Designing a nanobody against ribosomal protein eL22

The target was eL22, a protein of the large ribosomal subunit of Candida albicans, and the binder was a nanobody (VHH) of 116 residues.

Target sequence: MAPVTSKKSKSVKKFVVDVAAPVENDVFDQESYVKYLVEHVKVDGIVGNLGNDISITAESDNKVVVVVSGNGSFSGKYLKYLTKKYLKKNQIRDWIRFVSVKQNQYKLQFYAVAEDDEEEEDEE

Starting nanobody: EVQLVESGGGLVQPGRSLTLSCAASGFAFSFKLAGWYRQAPGKQRELVAAIMRRETNYADSVKGRFTISRDNAKNSIYLQMNSLRPEDTALYYCAAYESVLGAQYWGQGTQVTVSS

The two are predicted to dock like this:
Amino acid sequence: MAPVTSKKSKSVKKFVVDVAAPVENDVFDQESYVKYLVEHVKVDGIVGNLGNDISITAESDNKVVVVVSGNGSFSGKYLKYLTKKYLKKNQIRDWIRFVSVKQNQYKLQFYAVAEDDEEEEDEE
Amino acid sequence: EVQLVESGGGLVQPGRSLTLSCAASGFAFSFKLAGWYRQAPGKQRELVAAIMRRETNYADSVKGRFTISRDNAKNSIYLQMNSLRPEDTALYYCAAYESVLGAQYWGQGTQVTVSS
Repeated sequence: MAPVTSKKSKSVKKFVVDVAAPVENDVFDQESYVKYLVEHVKVDGIVGNLGNDISITAESDNKVVVVVSGNGSFSGKYLKYLTKKYLKKNQIRDWIRFVSVKQNQYKLQFYAVAEDDEEEEDEE
Repeated sequence: EVQLVESGGGLVQPGRSLTLSCAASGFAFSFKLAGWYRQAPGKQRELVAAIMRRETNYADSVKGRFTISRDNAKNSIYLQMNSLRPEDTALYYCAAYESVLGAQYWGQGTQVTVSS
């Protein structure tokens, strides 16, 4: 009995993207964003198949949540990369940027100041 | 076809005001993201002001001097530019985003020159 119960840890990474600003302004489709992420995350070199280790959901309060368990290879930098590609594909990148609020917590906000496409972010 | 047509640019003295207008055809500004960019020669294009469903945003360099507004009946947006400075000299572009089509539209630009 003893060795099994004490060794198990819930090593789960959770990433949250707050998409409230663009959704409330009717310029962003939360479900389309989740579908894009699901279809473009690579697992074992294969896109479109999340397996058992990655869950991506559109949750209430305008949040998109990525849950990564086990040895899933997923980072804030990768989430930023995919999000920027989504914004460019939908021709809205000039209006919306992906910013870090704190560790593993991000939000989409409108550009209000001119900045380069390659912005410095607090990540990971 | 979507067209955005800017007007109201010109040559003005520092401290004076101008109002830019942008009228749309084939696109409705109602409750859509729209705004004004500007580009001075040799510089990057920058967002100056944006209007959305519930809020407006401004570049720090124009806050308190410029005001964006929208008139749904005329299908137009406006940029009221007060206390103009030589640094405001640029080609000003109207821009709009249509989320249903995933498309961004641009006007041809209107020149604003602030010089004594």

The site on eL22, mostly loop, brought together the stretch from E24 to V27, another spanning N90 to W95, and a third from F110 to A112.

All structures and binding changes described here are computational predictions, not laboratory observations. Residues are numbered sequentially along each chain. Every replacement was made in the nanobody, and each mutant was built on the best design so far, the current lead.

The first mutant altered CDR3, the third binding loop. With Y97W, A103L and Q104S, the binder was predicted to hold the target just as poorly as the starting design. Neither could be placed on eL22 with confidence, so there were no reliable contacts to compare. The starting design remained the current lead.

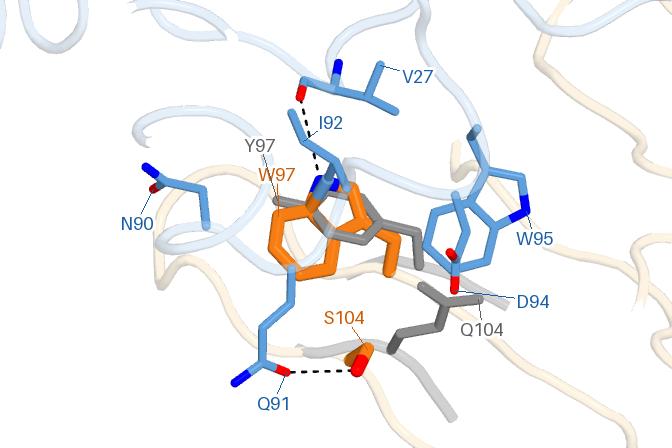
Y97W and Q104S near target residues N90, Q91 and W95, with old side chains in gray, new ones in orange and the target's in blue. Each close-up shows one of several predicted models, with close polar atoms joined by dashes; the discussion ignores those that don't recur across predictions.

Next to be scored was S99G, also in CDR3. The predicted verdict was a slight gain. Glycine frees the backbone, but the pose was still uncertain and no contact could explain the difference. S99G was carried forward.

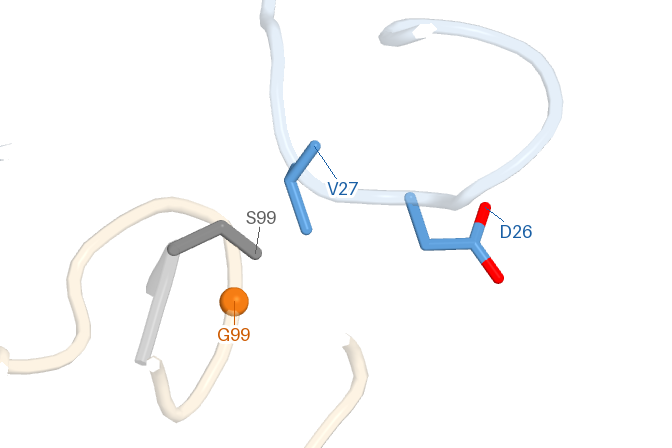
S99G beside target residues D26 and V27.

For the neighboring replacement V100S, the computed result was essentially unaltered binding. Trading a greasy side chain for a small polar one left the pose unresolved, and V100 stayed.

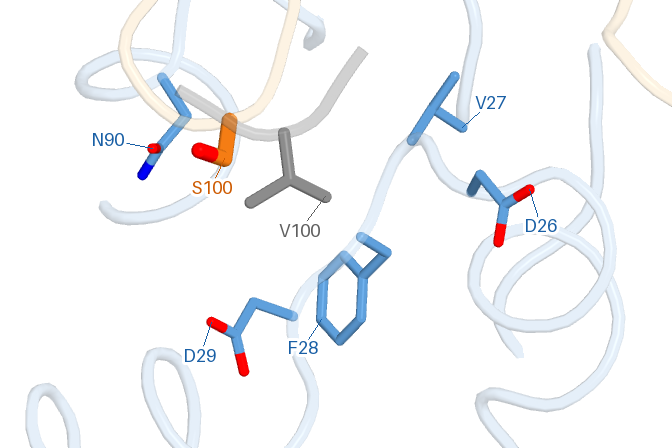
V100S with target residues D26, V27, F28, D29 and N90.

A34L in CDR1 with M52R and N57I in CDR2, compared with the current lead, was predicted to reduce affinity. The set added hydrophobic bulk and a positive charge, but without a trustworthy pose the loss could not be traced to either. The mutant was dropped.

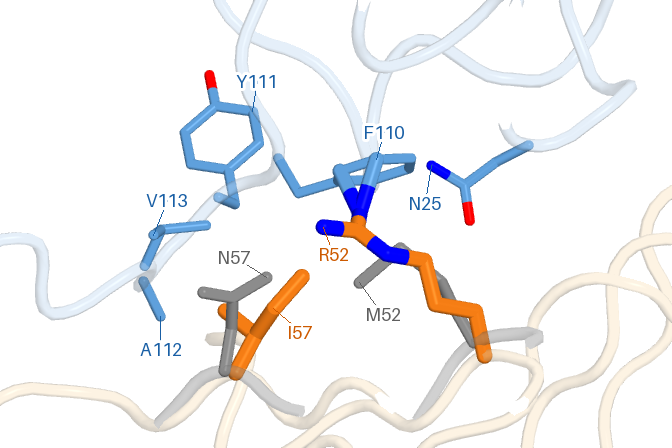
N57I and M52R near target residues N25, F110 and A112, with the old binder laid onto the new pose.

In comparison to the current lead, the binder carrying L33I in CDR1 and Y97E and V100I in CDR3 showed a loss of predicted affinity. Swapping an aromatic ring for an acid was the most drastic change, though no dependable contacts implicated it. None of these replacements was kept.

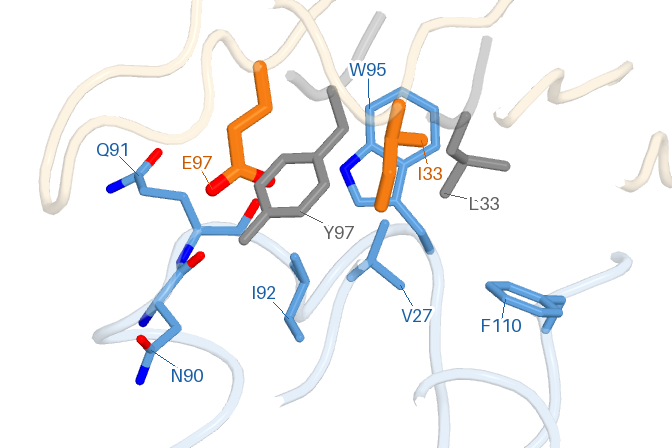
Y97E and L33I among target residues V27, I92, W95 and F110.

With M52R and R54K in CDR2, the modelled binder held the target slightly more firmly. A credible pose appeared, with the new R52 lying against target F110, while binder K54 found no consistent partner. Arginine's flat, charged tip suits an aromatic ring and may have helped, although M52R had also been part of a losing set. This mutant became the current lead.

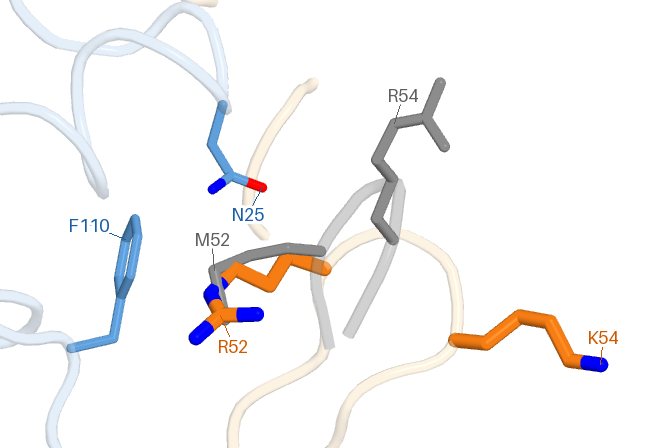
M52R and R54K with target residues N25 and F110.

R52I in CDR2 and G99A in CDR3 were scored together, and the verdict was a predicted loss. R52 had rested on target F110 and G99 had skimmed target D26 and V27, but now the pose became uncertain again. Either losing arginine's reach or stiffening CDR3 could have been responsible. Both replacements were discarded.

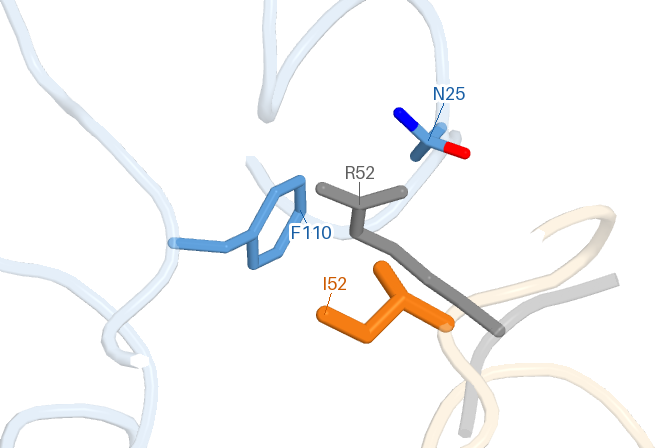
R52I with target residues N25 and F110.

For R53K, in CDR2, the computation gave tighter binding. The arginine had only grazed target E24, N25 and D26. The lysine formed a salt bridge with D26, hydrogen-bonded to the backbone of E24 and rested against N25. Elsewhere, the binder's framework residue L47 picked up target Y111. Since both side chains are positive, the benefit probably came from how lysine's compact tip fitted this acidic patch. R53K was kept.

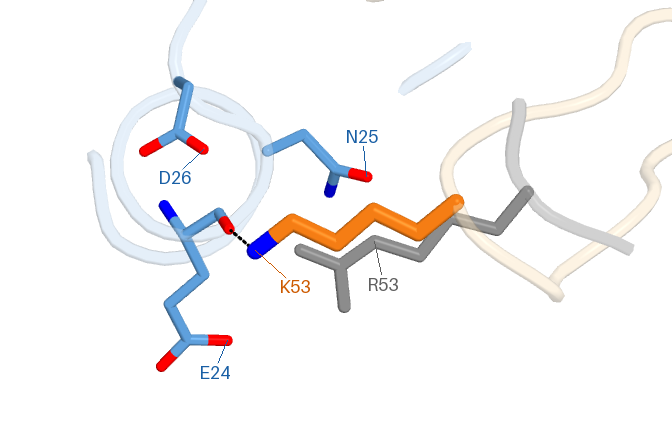
R53K beside target residues E24, N25 and D26.

The CDR3 set G102H, A103R and Q104N, compared with the current lead, was predicted to enhance affinity. H102 packed against target N90, which the glycine had hardly reached. N104 preserved the glutamine's hydrogen bond to target W95 and, in place of packing on that ring, leaned on target Q91 and made a backbone hydrogen bond to it. R103, like the alanine, only brushed Q91. Binder K53 gained a backbone hydrogen bond to target N25, while binder V100 lost its hold on target V27 and F28. Closer contact around N90 and Q91 plausibly outweighed that loss, and all three replacements were carried forward.

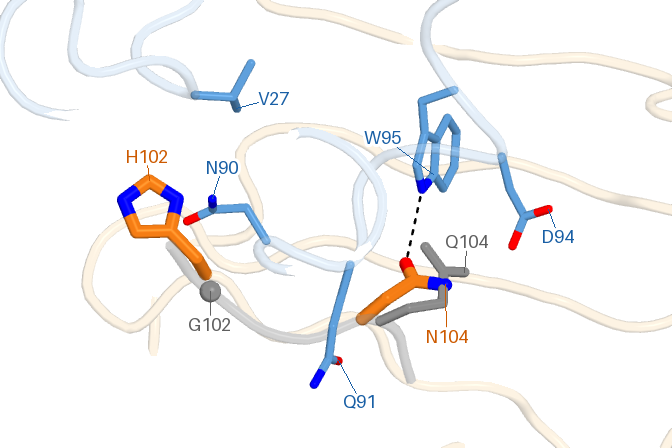
Q104N and G102H near target residues N90, Q91 and W95, with the old binder laid onto the new pose.

Against the current lead, the binder carrying A34L and N57I showed a large loss of predicted affinity. L34, like the alanine, scarcely met target W95, while position 57 traded target A112 for F110. The pose shifted, and despite new framework contacts, binder K32 lost its salt bridge to target D26 and binder L47 left target Y111. The pair may have unseated the nanobody, and it was dropped.

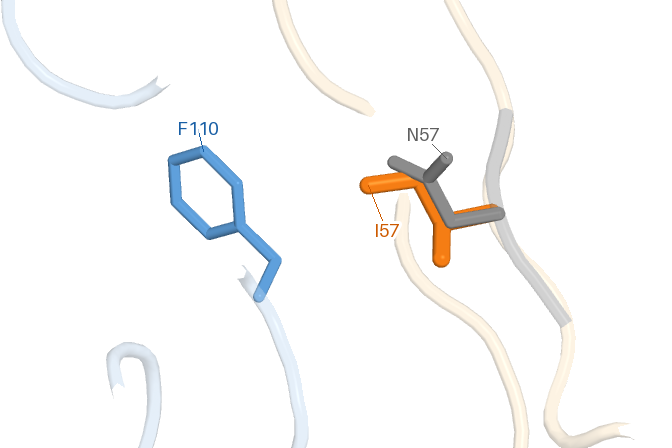
N57I beside target residue F110, with the old binder laid onto the new pose.

With K32S in CDR1 and A95I in CDR3, the modelled binder held the target less firmly. K32 had lain against target D26 and V27 and formed a salt bridge with D26, whereas the short, neutral serine hardly reached them. I95 sat against target W95, as the alanine had. Salt bridges appeared elsewhere, but binder L33, Y37 and N104 lost contacts with target I92, D94 and Q91, respectively. Losing the lysine was a likely cause, though extra bulk at 95 could have contributed. Neither replacement was kept.

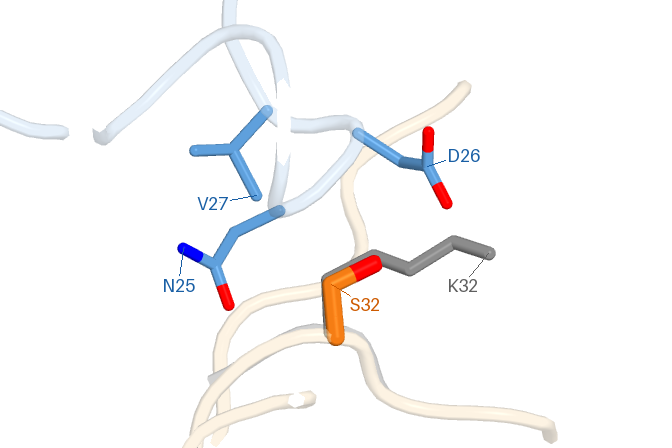
K32S with target residues N25, D26 and V27.

Scoring E55G and N57I in CDR2 with G99S in CDR3 returned a predicted gain. E55 had hovered near target E119 and E120, so glycine, which made no lasting contact, may have relieved charge repulsion. I57 again exchanged target A112 for F110, a natural partner for a hydrophobic side chain. The restored S99 went beyond glycine's light touch, hydrogen-bonding to the backbone of target D26 and packing against V27. Binder K54 engaged target E24 and N25, although binder K32, L33 and Y97 each lost some packing. All three replacements were kept. N57I had featured in losing sets and serine had earlier trailed glycine, so context probably mattered.

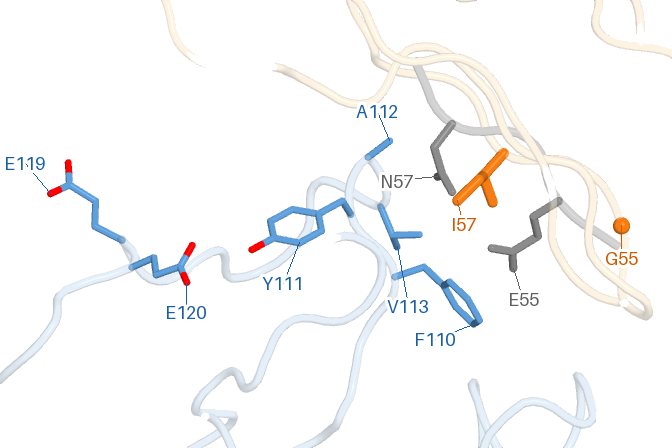
N57I and E55G with target residues F110, A112, E119 and E120.

For A34L and V100L, the computed result was tighter binding. Their own contacts did not explain it: position 34 still only grazed target W95, and neither side chain at 100 had a steady partner. The effect may have been indirect, as binder K32 and L33 regained target V27 and I92, while binder K53 lost its packing on target N25 and binder S99 its hydrogen bond to target D26. This mutant became the current lead.

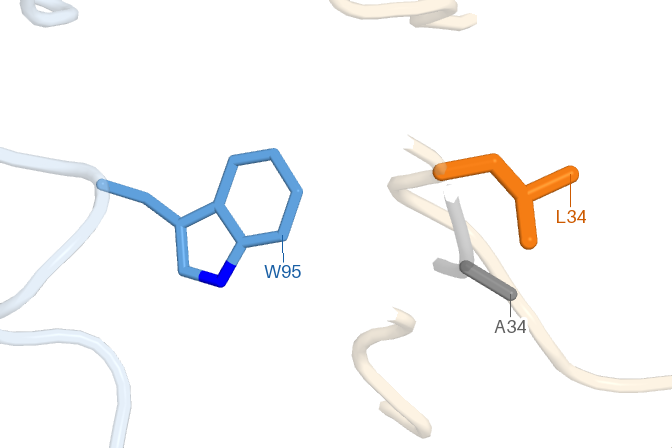
A34L beside target residue W95.

The CDR3 set Y97W, H102G and N104D, compared with the current lead, was predicted to reduce affinity sharply. Y97 had nestled among target V27, Q91 and I92 and hydrogen-bonded to the backbone of N90. H102 had bonded to target N90, and N104 to target Q91 and W95. Afterward, no reliable pose remained. A larger ring, a missing side chain and a new negative charge could each have disrupted this network. The mutant was dropped.

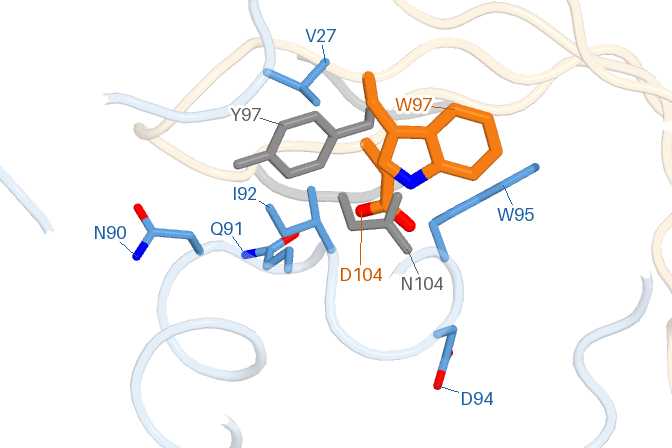
Y97W and N104D among target residues V27, N90, Q91, I92 and W95.

The best design was the thirteenth mutant, with a confidently modelled interface and far better predicted binding than the start. It carried A34L, M52R, R53K, R54K, E55G, N57I, V100L, G102H, A103R and Q104N.

Final nanobody: EVQLVESGGGLVQPGRSLTLSCAASGFAFSFKLLGWYRQAPGKQRELVAAIRKKGTIYADSVKGRFTISRDNAKNSIYLQMNSLRPEDTALYYCAAYESLLHRNYWGQGTQVTVSS

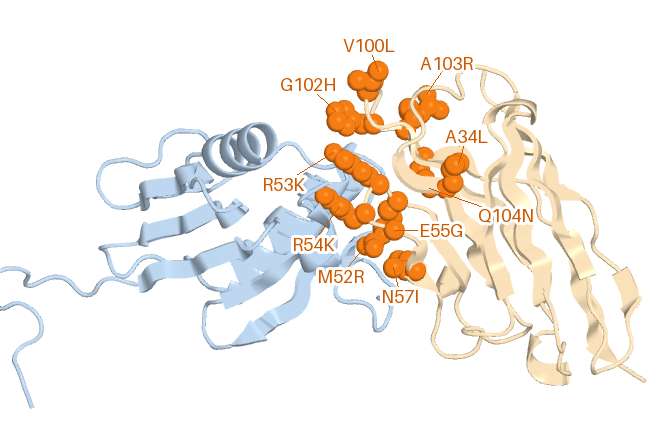
The final complex, with the target in pale blue, the binder in pale orange and side chains that differ from the start as orange spheres.

The predictions favored a binder that met all three parts of the site. Along the target's acidic E24 to V27 stretch, they favored lysines at binder positions 32, 53 and 54, with the cleanest evidence for K53. Target F110 was covered by binder R52 and the hydrophobic L33 and I57, with binder L47 against target Y111 and A112. From target N90 to W95, the preference was for side chains that both pack and hydrogen-bond, namely binder Y97, H102 and N104, supported by a small A95 and by framework Y37, R45 and W106 around target D94.

The things to avoid were less certain, since they came in groups: shortening binder K32 while enlarging A95, replacing R52 with isoleucine, keeping an acid at 55 and, above all, disturbing 97, 102 and 104 together. A34L and N57I appeared in both losing and winning mutants, so the predictions favored them only in suitable company.